Mutating a minibinder against leucine-responsive regulatory protein

The binder covered an exposed strand edge and a neighboring helix on the leucine-responsive regulatory protein of Pseudomonadota, a surface mixing greasy side chains with open backbone groups.

Target sequence: MDVFDRKILSALQHDGRLTNGELAERVGLSSSQCSRRRTQLELSGVIEGYVARVNPLKVGIALTSMISVTLNNHNESNAEDLRKLLKSNEKVLDAYALTGEMDYHIKVVSADLEDLSDFINKVLLSHDAVQNVRTSIALGTIKSSTVLPLDQA

Starting binder, 71 residues: GKSEYRINLNGKRADLYVKAEPGKILTIEQNKSISSELFLKIARALLENKGKDAEEIIEKVKKIIKEYYSQ

Folding the sequences together gives this model.
């Protein structure tokens, strides 16, 4: 991936609606060169897709929580089942398997405390694999970004 | 002052842990034995008192827990 590909990616990360002509102006290539490079970045999977970013408060999503989960016995079948539930549940925005004291760390959104409590009890604590849940409710958002640093730092 | 509180119900049934950092971090750790009603009471108290002194928040949480189990 060369410097021009990085410039195209950087521009698109800030505005996915840029046309090939607009990209050409920003990166110093022809429109046809941008078209070919953009298409190759898409086909190779470097560009995974394009999405709108939605303001959570304006759509009734008032809480963001970081939840850490411990598993009862680390049974692979139970752990796989829980991972499938976390992957499919729309309230789970991020889920990570961790090393250390807690087994999973997830980012969960909810409309309010009752919605959060329902998720904790009906999705997590009701699951046979789950032993403990540690919930930290975000008091505010300092930064939320999907933009990757593409410089060679 | 203390910024955290922990309770074991019947010694072996429940492990409830609440942490309130001064004006910043509000954490509730629980196992399956802690009811959703108790979680909601604690979480509401933590959020309603954000920004207050941690000791004050924890004393309010202690009162909530004691009243809940005295019913």

All structures and effects here were computed, not measured. Each trial was compared with the reference, meaning the best design up to that point.

1. Applied to the starting reference, Phe39Leu was predicted to strongly disfavor binding. Phe39, on the binder's first helix, had rested against target Ser117 and Ile120. Leucine left no reliable docked arrangement, suggesting that a smaller, branched side chain could not replace the flat ring.

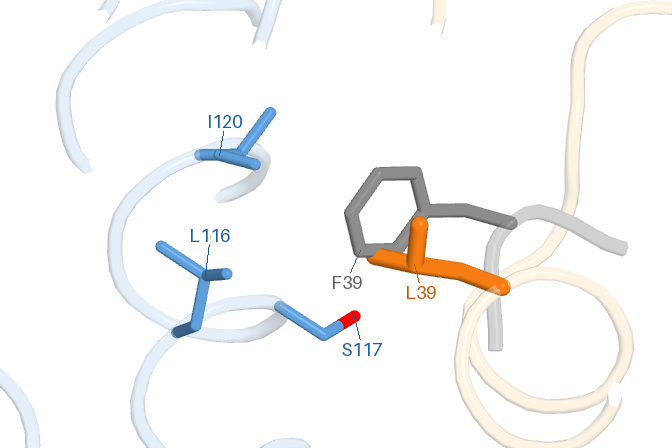
Phe39Leu near target Leu116, Ser117 and Ile120, with the old side chain gray, the new one orange and target residues blue. Each close-up shows one of several predicted models, with close polar atoms joined by dashes; the text goes by what most predictions agree on, which may be fewer bonds.

2. The predicted affinity class for Lys32Ile+Ala43Lys was severely compromised. The binder's loop residue Lys32 had hydrogen bonded to the backbone of target Leu125, His127 and Val130, which an isoleucine side chain cannot do. Position 43 put a long, charged residue where alanine had touched target Leu113. Either could explain why the complex became uncertain.

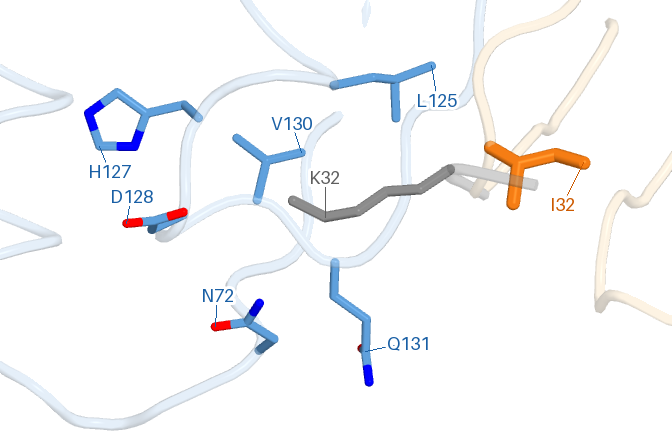
Lys32Ile near target Leu125, His127 and Val130.

3. Introducing Leu26Phe+Leu40Phe into the binder lowered its predicted affinity. On the binder's third strand, Phe26 lost leucine's contact with target Leu139 and only grazed Thr135 and Ser136. On the helix, Phe40 kept target Leu113 but lost Glu114 and Ser117. The binder's Lys32 hydrogen bonds also vanished, and new contacts with target Asn121 and Asn132 apparently did not compensate.

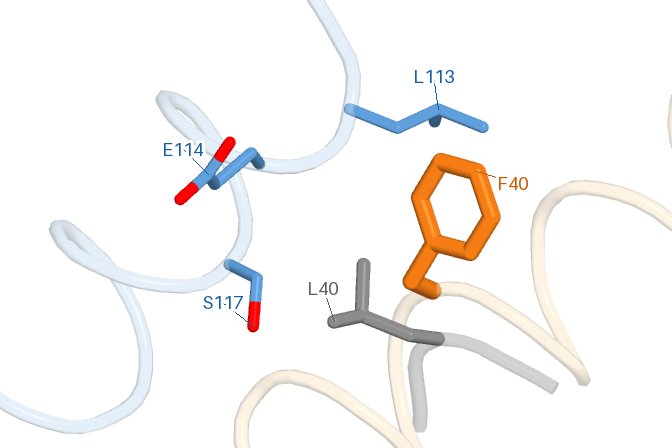
Leu40Phe near target Leu113, Glu114 and Ser117.

4. Gln30Val was predicted to disfavor binding. This binder strand position kept its backbone hydrogen bond to target Val133 but no longer lay against Leu125, probably because valine was too short. Binder Glu29 gained contact with target Asn132, without rescuing the result.

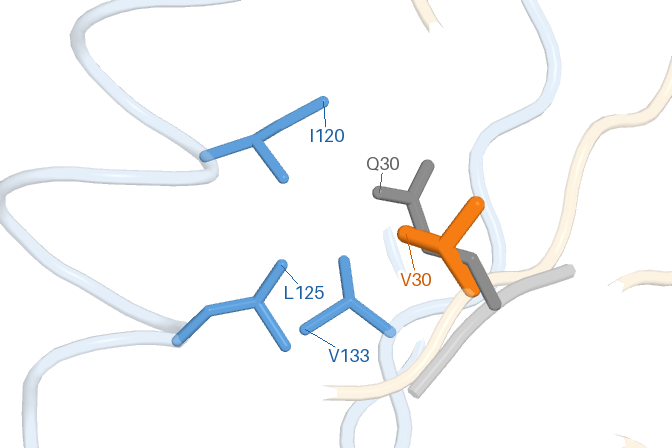
Gln30Val near target Ile120, Leu125 and Val133.

5. Predicted affinity for Phe39Met was badly compromised. With the ring gone from target Ser117 and Ile120, the binder could not be placed with confidence. Methionine is hydrophobic and flexible, so this result and the leucine one suggested that shape mattered beyond greasiness.

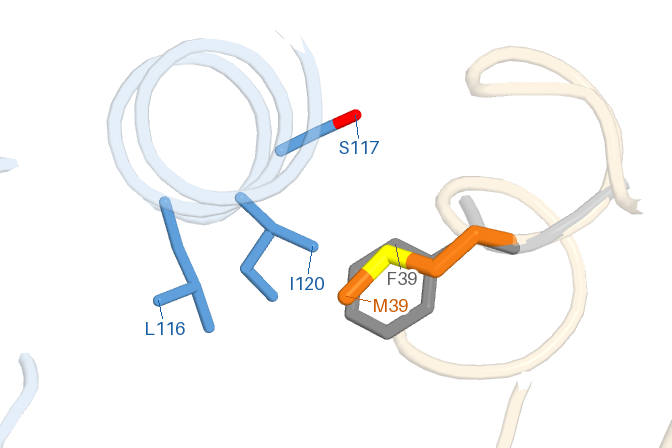
Phe39Met near target Leu116, Ser117 and Ile120.

6. Introducing Ile28Tyr sharply lowered predicted affinity. Binder Ile28 had paired backbone to backbone with target Thr135, and the variant had no dependable binding mode. Tyrosine can make the same backbone bond, so that contact did not explain the loss, though crowding by the ring was possible.

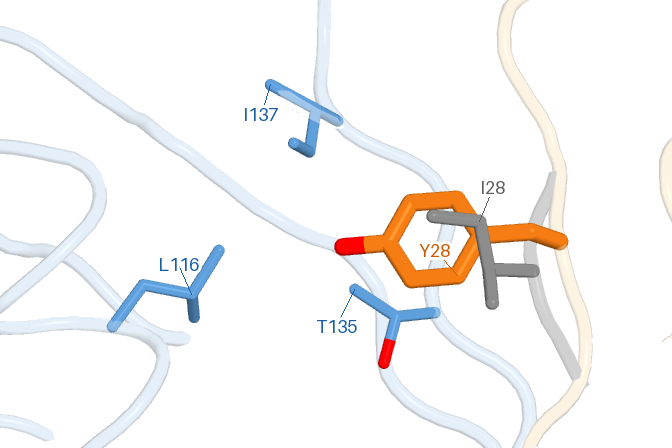
Ile28Tyr near target Leu116, Thr135 and Ile137.

7. Applied to the reference, Phe39Tyr+Leu40Lys disfavored predicted binding. Tyr39 preserved the ring's contacts and added target Leu116, while Lys40 gave up target Ser117 and formed a salt bridge with Glu114. Elsewhere, hydrogen bonds from binder Thr27 to target Ser136 and from binder Lys32 to target Leu125 disappeared. The complex held together with an aromatic at 39, but the cost could not be assigned to either mutation.

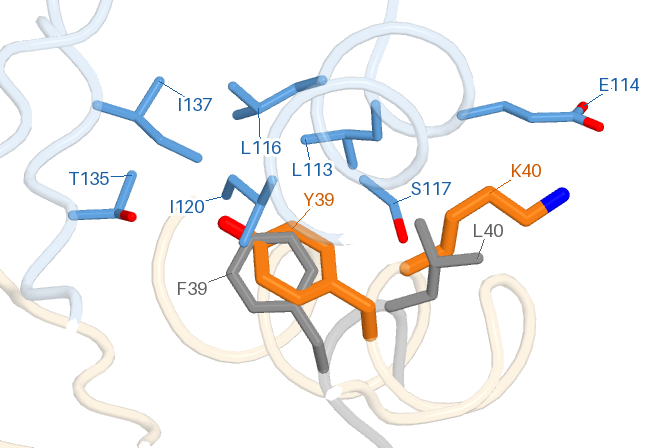
Phe39Tyr+Leu40Lys near target Leu113, Glu114, Leu116, Ser117 and Ile120.

8. The computed affinity class for Lys32Leu+Phe39Leu was heavily compromised, with no trustworthy docking. The pair removed both the amine that bonded to the target backbone and the ring on target Ile120. Phe39Leu had been very damaging alone, so this said little about Lys32Leu.

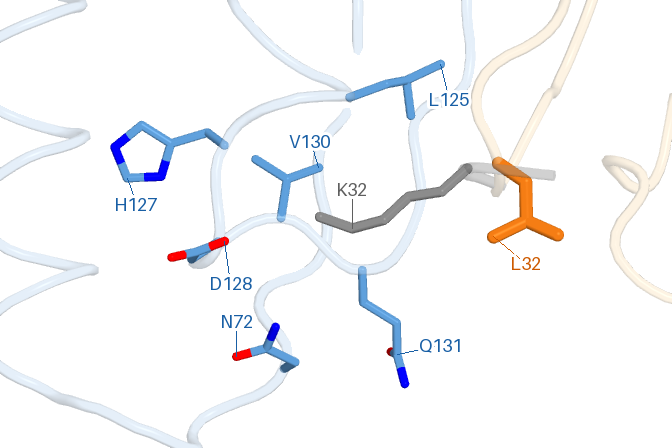
Lys32Leu near target Leu125, His127 and Val130.

9. Introducing Ser36Gln+Leu47Tyr raised predicted affinity. On the binder helix, Ser36 had hardly reached the target, whereas the longer Gln36 hydrogen bonded to target Ser117 and Asp118 and lay against Asn121. Tyr47 kept leucine's contacts with target Leu113 and Ile137 and extended to Leu63. Binder Leu26 also gained a backbone bond to target Ile137, although salt bridges to target Arg134 and Glu114 were lost. Extra reach at either position may have helped, and both mutations entered the reference.

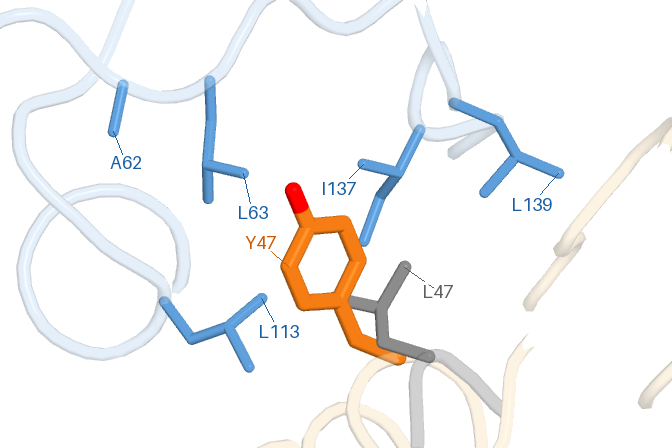
Leu47Tyr near target Leu63, Leu113 and Ile137.

10. Applied to the new reference, Gln30Tyr+Gln36Ser was predicted to strongly disfavor binding, leaving the binder's placement unresolved. Serine removed the side chain that had reached target Ser117 and Asp118, and tyrosine put a rigid ring where glutamine had met target Leu125. Earlier designs had docked with Ser36, making Tyr30 the likelier culprit, though it was not tested alone.

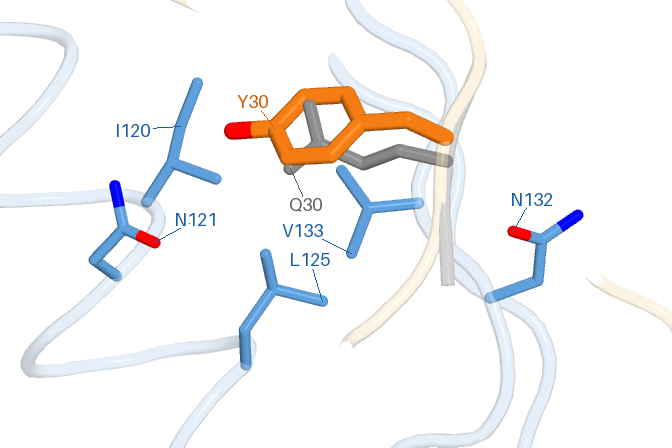
Gln30Tyr near target Ile120, Leu125 and Val133.

11. Modelled affinity for Leu26Lys+Tyr47Asp was severely compromised, and no convincing complex emerged. Binder Leu26 had covered target Leu139, and binder Tyr47 had covered target Leu63, Leu113 and Ile137. Charged groups are costly to bury and probably suited this hydrophobic patch poorly.

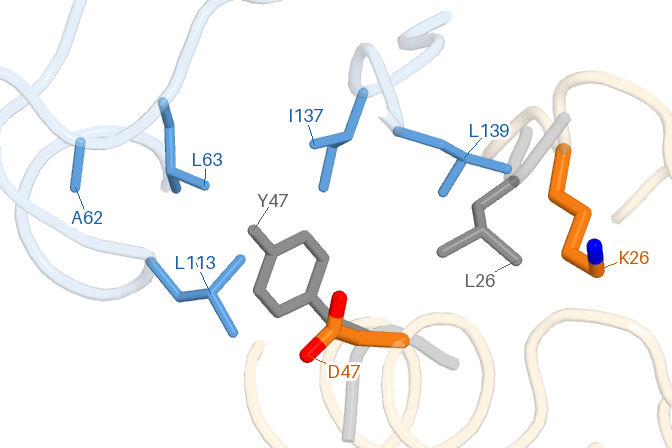
Leu26Lys+Tyr47Asp near target Leu63, Leu113, Ile137 and Leu139.

12. Introducing Lys32Glu+Arg44Gln greatly lowered predicted affinity and left the docking uncertain. Glutamate cannot donate lysine's hydrogen bonds to target backbone carbonyls, and glutamine shortened a binder helix side chain that had leaned on target Leu113. Every Lys32 replacement had fared badly, but always alongside another mutation.

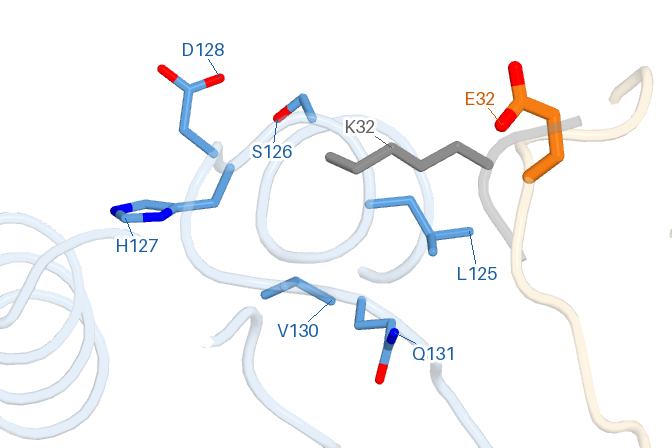
Lys32Glu near target Leu125, His127 and Val130.

13. Leu26Ser+Tyr47Ala was predicted to weigh heavily against binding, again without a well-defined complex. These small residues added no charge but removed most of the surface that had covered target Leu63, Leu113, Ile137 and Leu139. The patch seemed to need hydrophobic bulk from at least one of these positions.

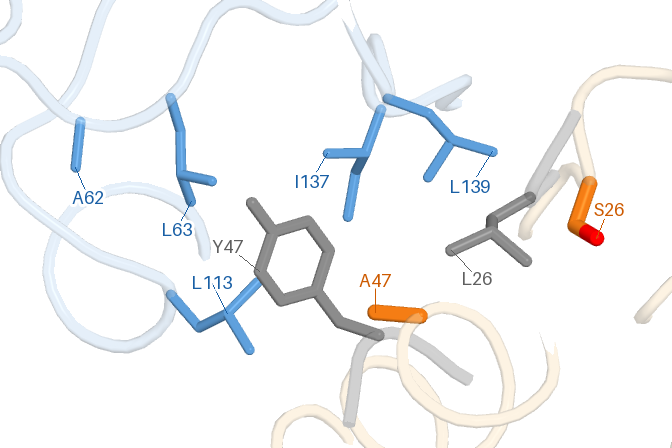
Leu26Ser+Tyr47Ala near target Leu63, Leu113, Ile137 and Leu139.

14. The predicted affinity class for Lys24Asp+Leu26Phe was compromised. On the binder strand, Asp24 settled against target Leu139, which lysine had only brushed. Phe26 touched target Ile137 and Leu139 but lost the backbone bond to Ile137. Poorer strand pairing or a charge beside leucine might have outweighed the added packing.

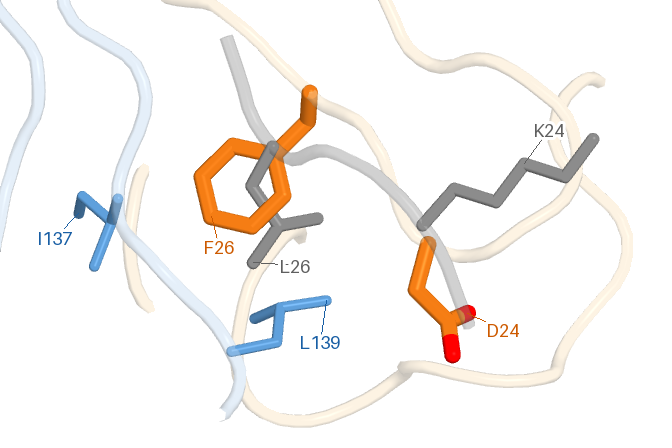
Leu26Phe+Lys24Asp near target Ile137 and Leu139.

15. Introducing Ile25Ser raised predicted affinity, and the mutation joined the reference. Ile25, on the binder strand, had rested on target Ser136, while serine made only glancing contact with target Leu139. Binder Leu40 also lost touch with target Glu114. The contacts did not explain this gain.

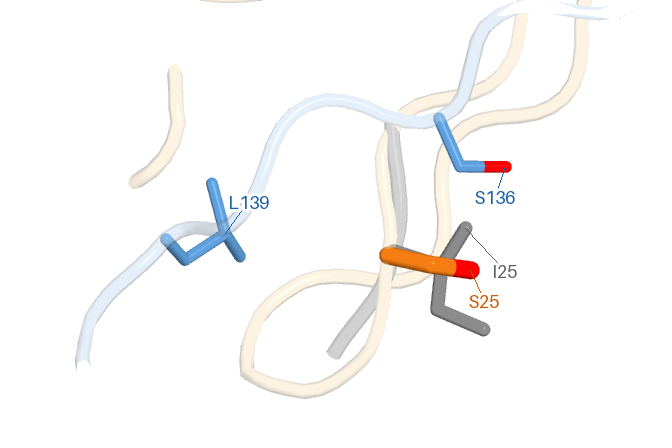
Ile25Ser near target Ser136 and Leu139.

16. Applied to that reference, Ser35Ile strongly disfavored predicted binding, with no credible placement on the target. Binder Ser35 had scarcely touched target Asn121, so lost contacts were an unlikely cause. It sat in the loop just before the helix, where serine often caps the first turn, something isoleucine's side chain cannot do.

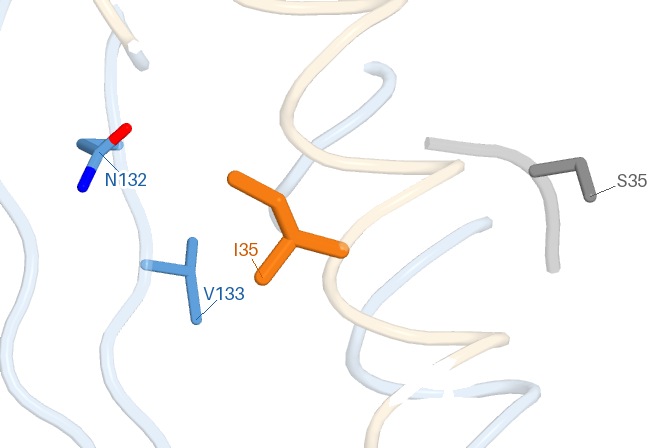
Ser35Ile, laid onto the earlier design's pose, with target Asn132 and Val133.

17. The predicted affinity class for Lys24Val+Phe39Trp was improved. Where lysine had merely skimmed target Leu139, the strand-favoring Val24 made a backbone hydrogen bond to it. Trp39 retained target Ser117 and Ile120 and added Leu116. Binder Lys32, Leu40 and Ala43 also gained packing against the target. Longer strand pairing and a broader ring were both plausible contributors, and the pair was carried forward.

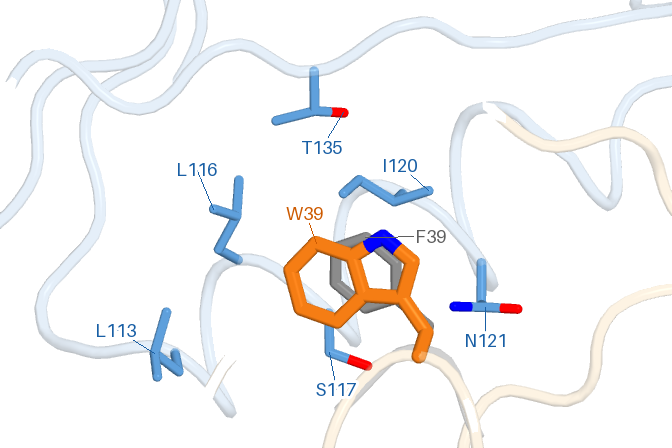
Phe39Trp near target Leu116, Ser117 and Ile120.

18. Introducing Gly11Glu+Tyr17Trp markedly lowered predicted affinity. Neither original binder residue had touched the target consistently. Glu11, in a loop, still did not, while Trp17 on the second strand reached target Arg134. Despite new hydrogen bonds to target Asn121, binder Val24 lost its bond to target Leu139 and binder Lys32 let go of target Leu125. The new ring or the loss of a flexible glycine may have shifted the binder.

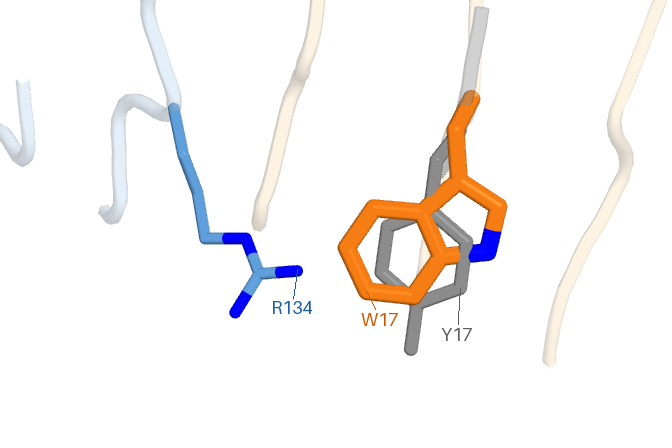
Tyr17Trp near target Arg134.

The best design came from trial 17 and carried Lys24Val+Ile25Ser+Ser36Gln+Phe39Trp+Leu47Tyr. It was predicted to bind far better than the starting binder, with a confidently modelled interface.

Final sequence: GKSEYRINLNGKRADLYVKAEPGVSLTIEQNKSISQELWLKIARALYENKGKDAEEIIEKVKKIIKEYYSQ

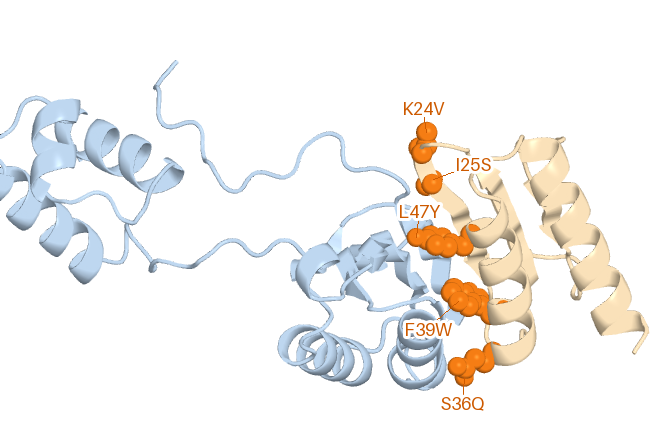
The final complex, with the target pale blue, the binder pale orange and side chains that differ from the start as orange spheres.

For this target, the predictions favored a binder strand whose positions 24, 26, 28 and 30 paired with the backbone of target Leu139, Ile137, Thr135 and Val133. Valine, leucine, isoleucine and glutamine, respectively, suited those binder positions, and serine beat isoleucine at 25. Just beyond, binder Lys32 supplied hydrogen bonds to the backbone of the target loop around His127.

On the binder helix, the predictions favored an aromatic at 39 against target Leu116, Ser117 and Ile120, and a long polar residue at 36 for target Ser117 and Asp118. Binder Leu40, Ala43, Arg44 and Tyr47 covered the area around target Leu113. The choices of Val24, Gln36, Trp39 and Tyr47 all rested on paired mutations.

The clearest things to avoid, by prediction, were leucine or methionine at binder position 39, tyrosine at 28, valine at 30 and isoleucine at 35. Paired trials also argued against replacing Lys32, putting phenylalanine at 26, and making 26 and 47 both small or both charged.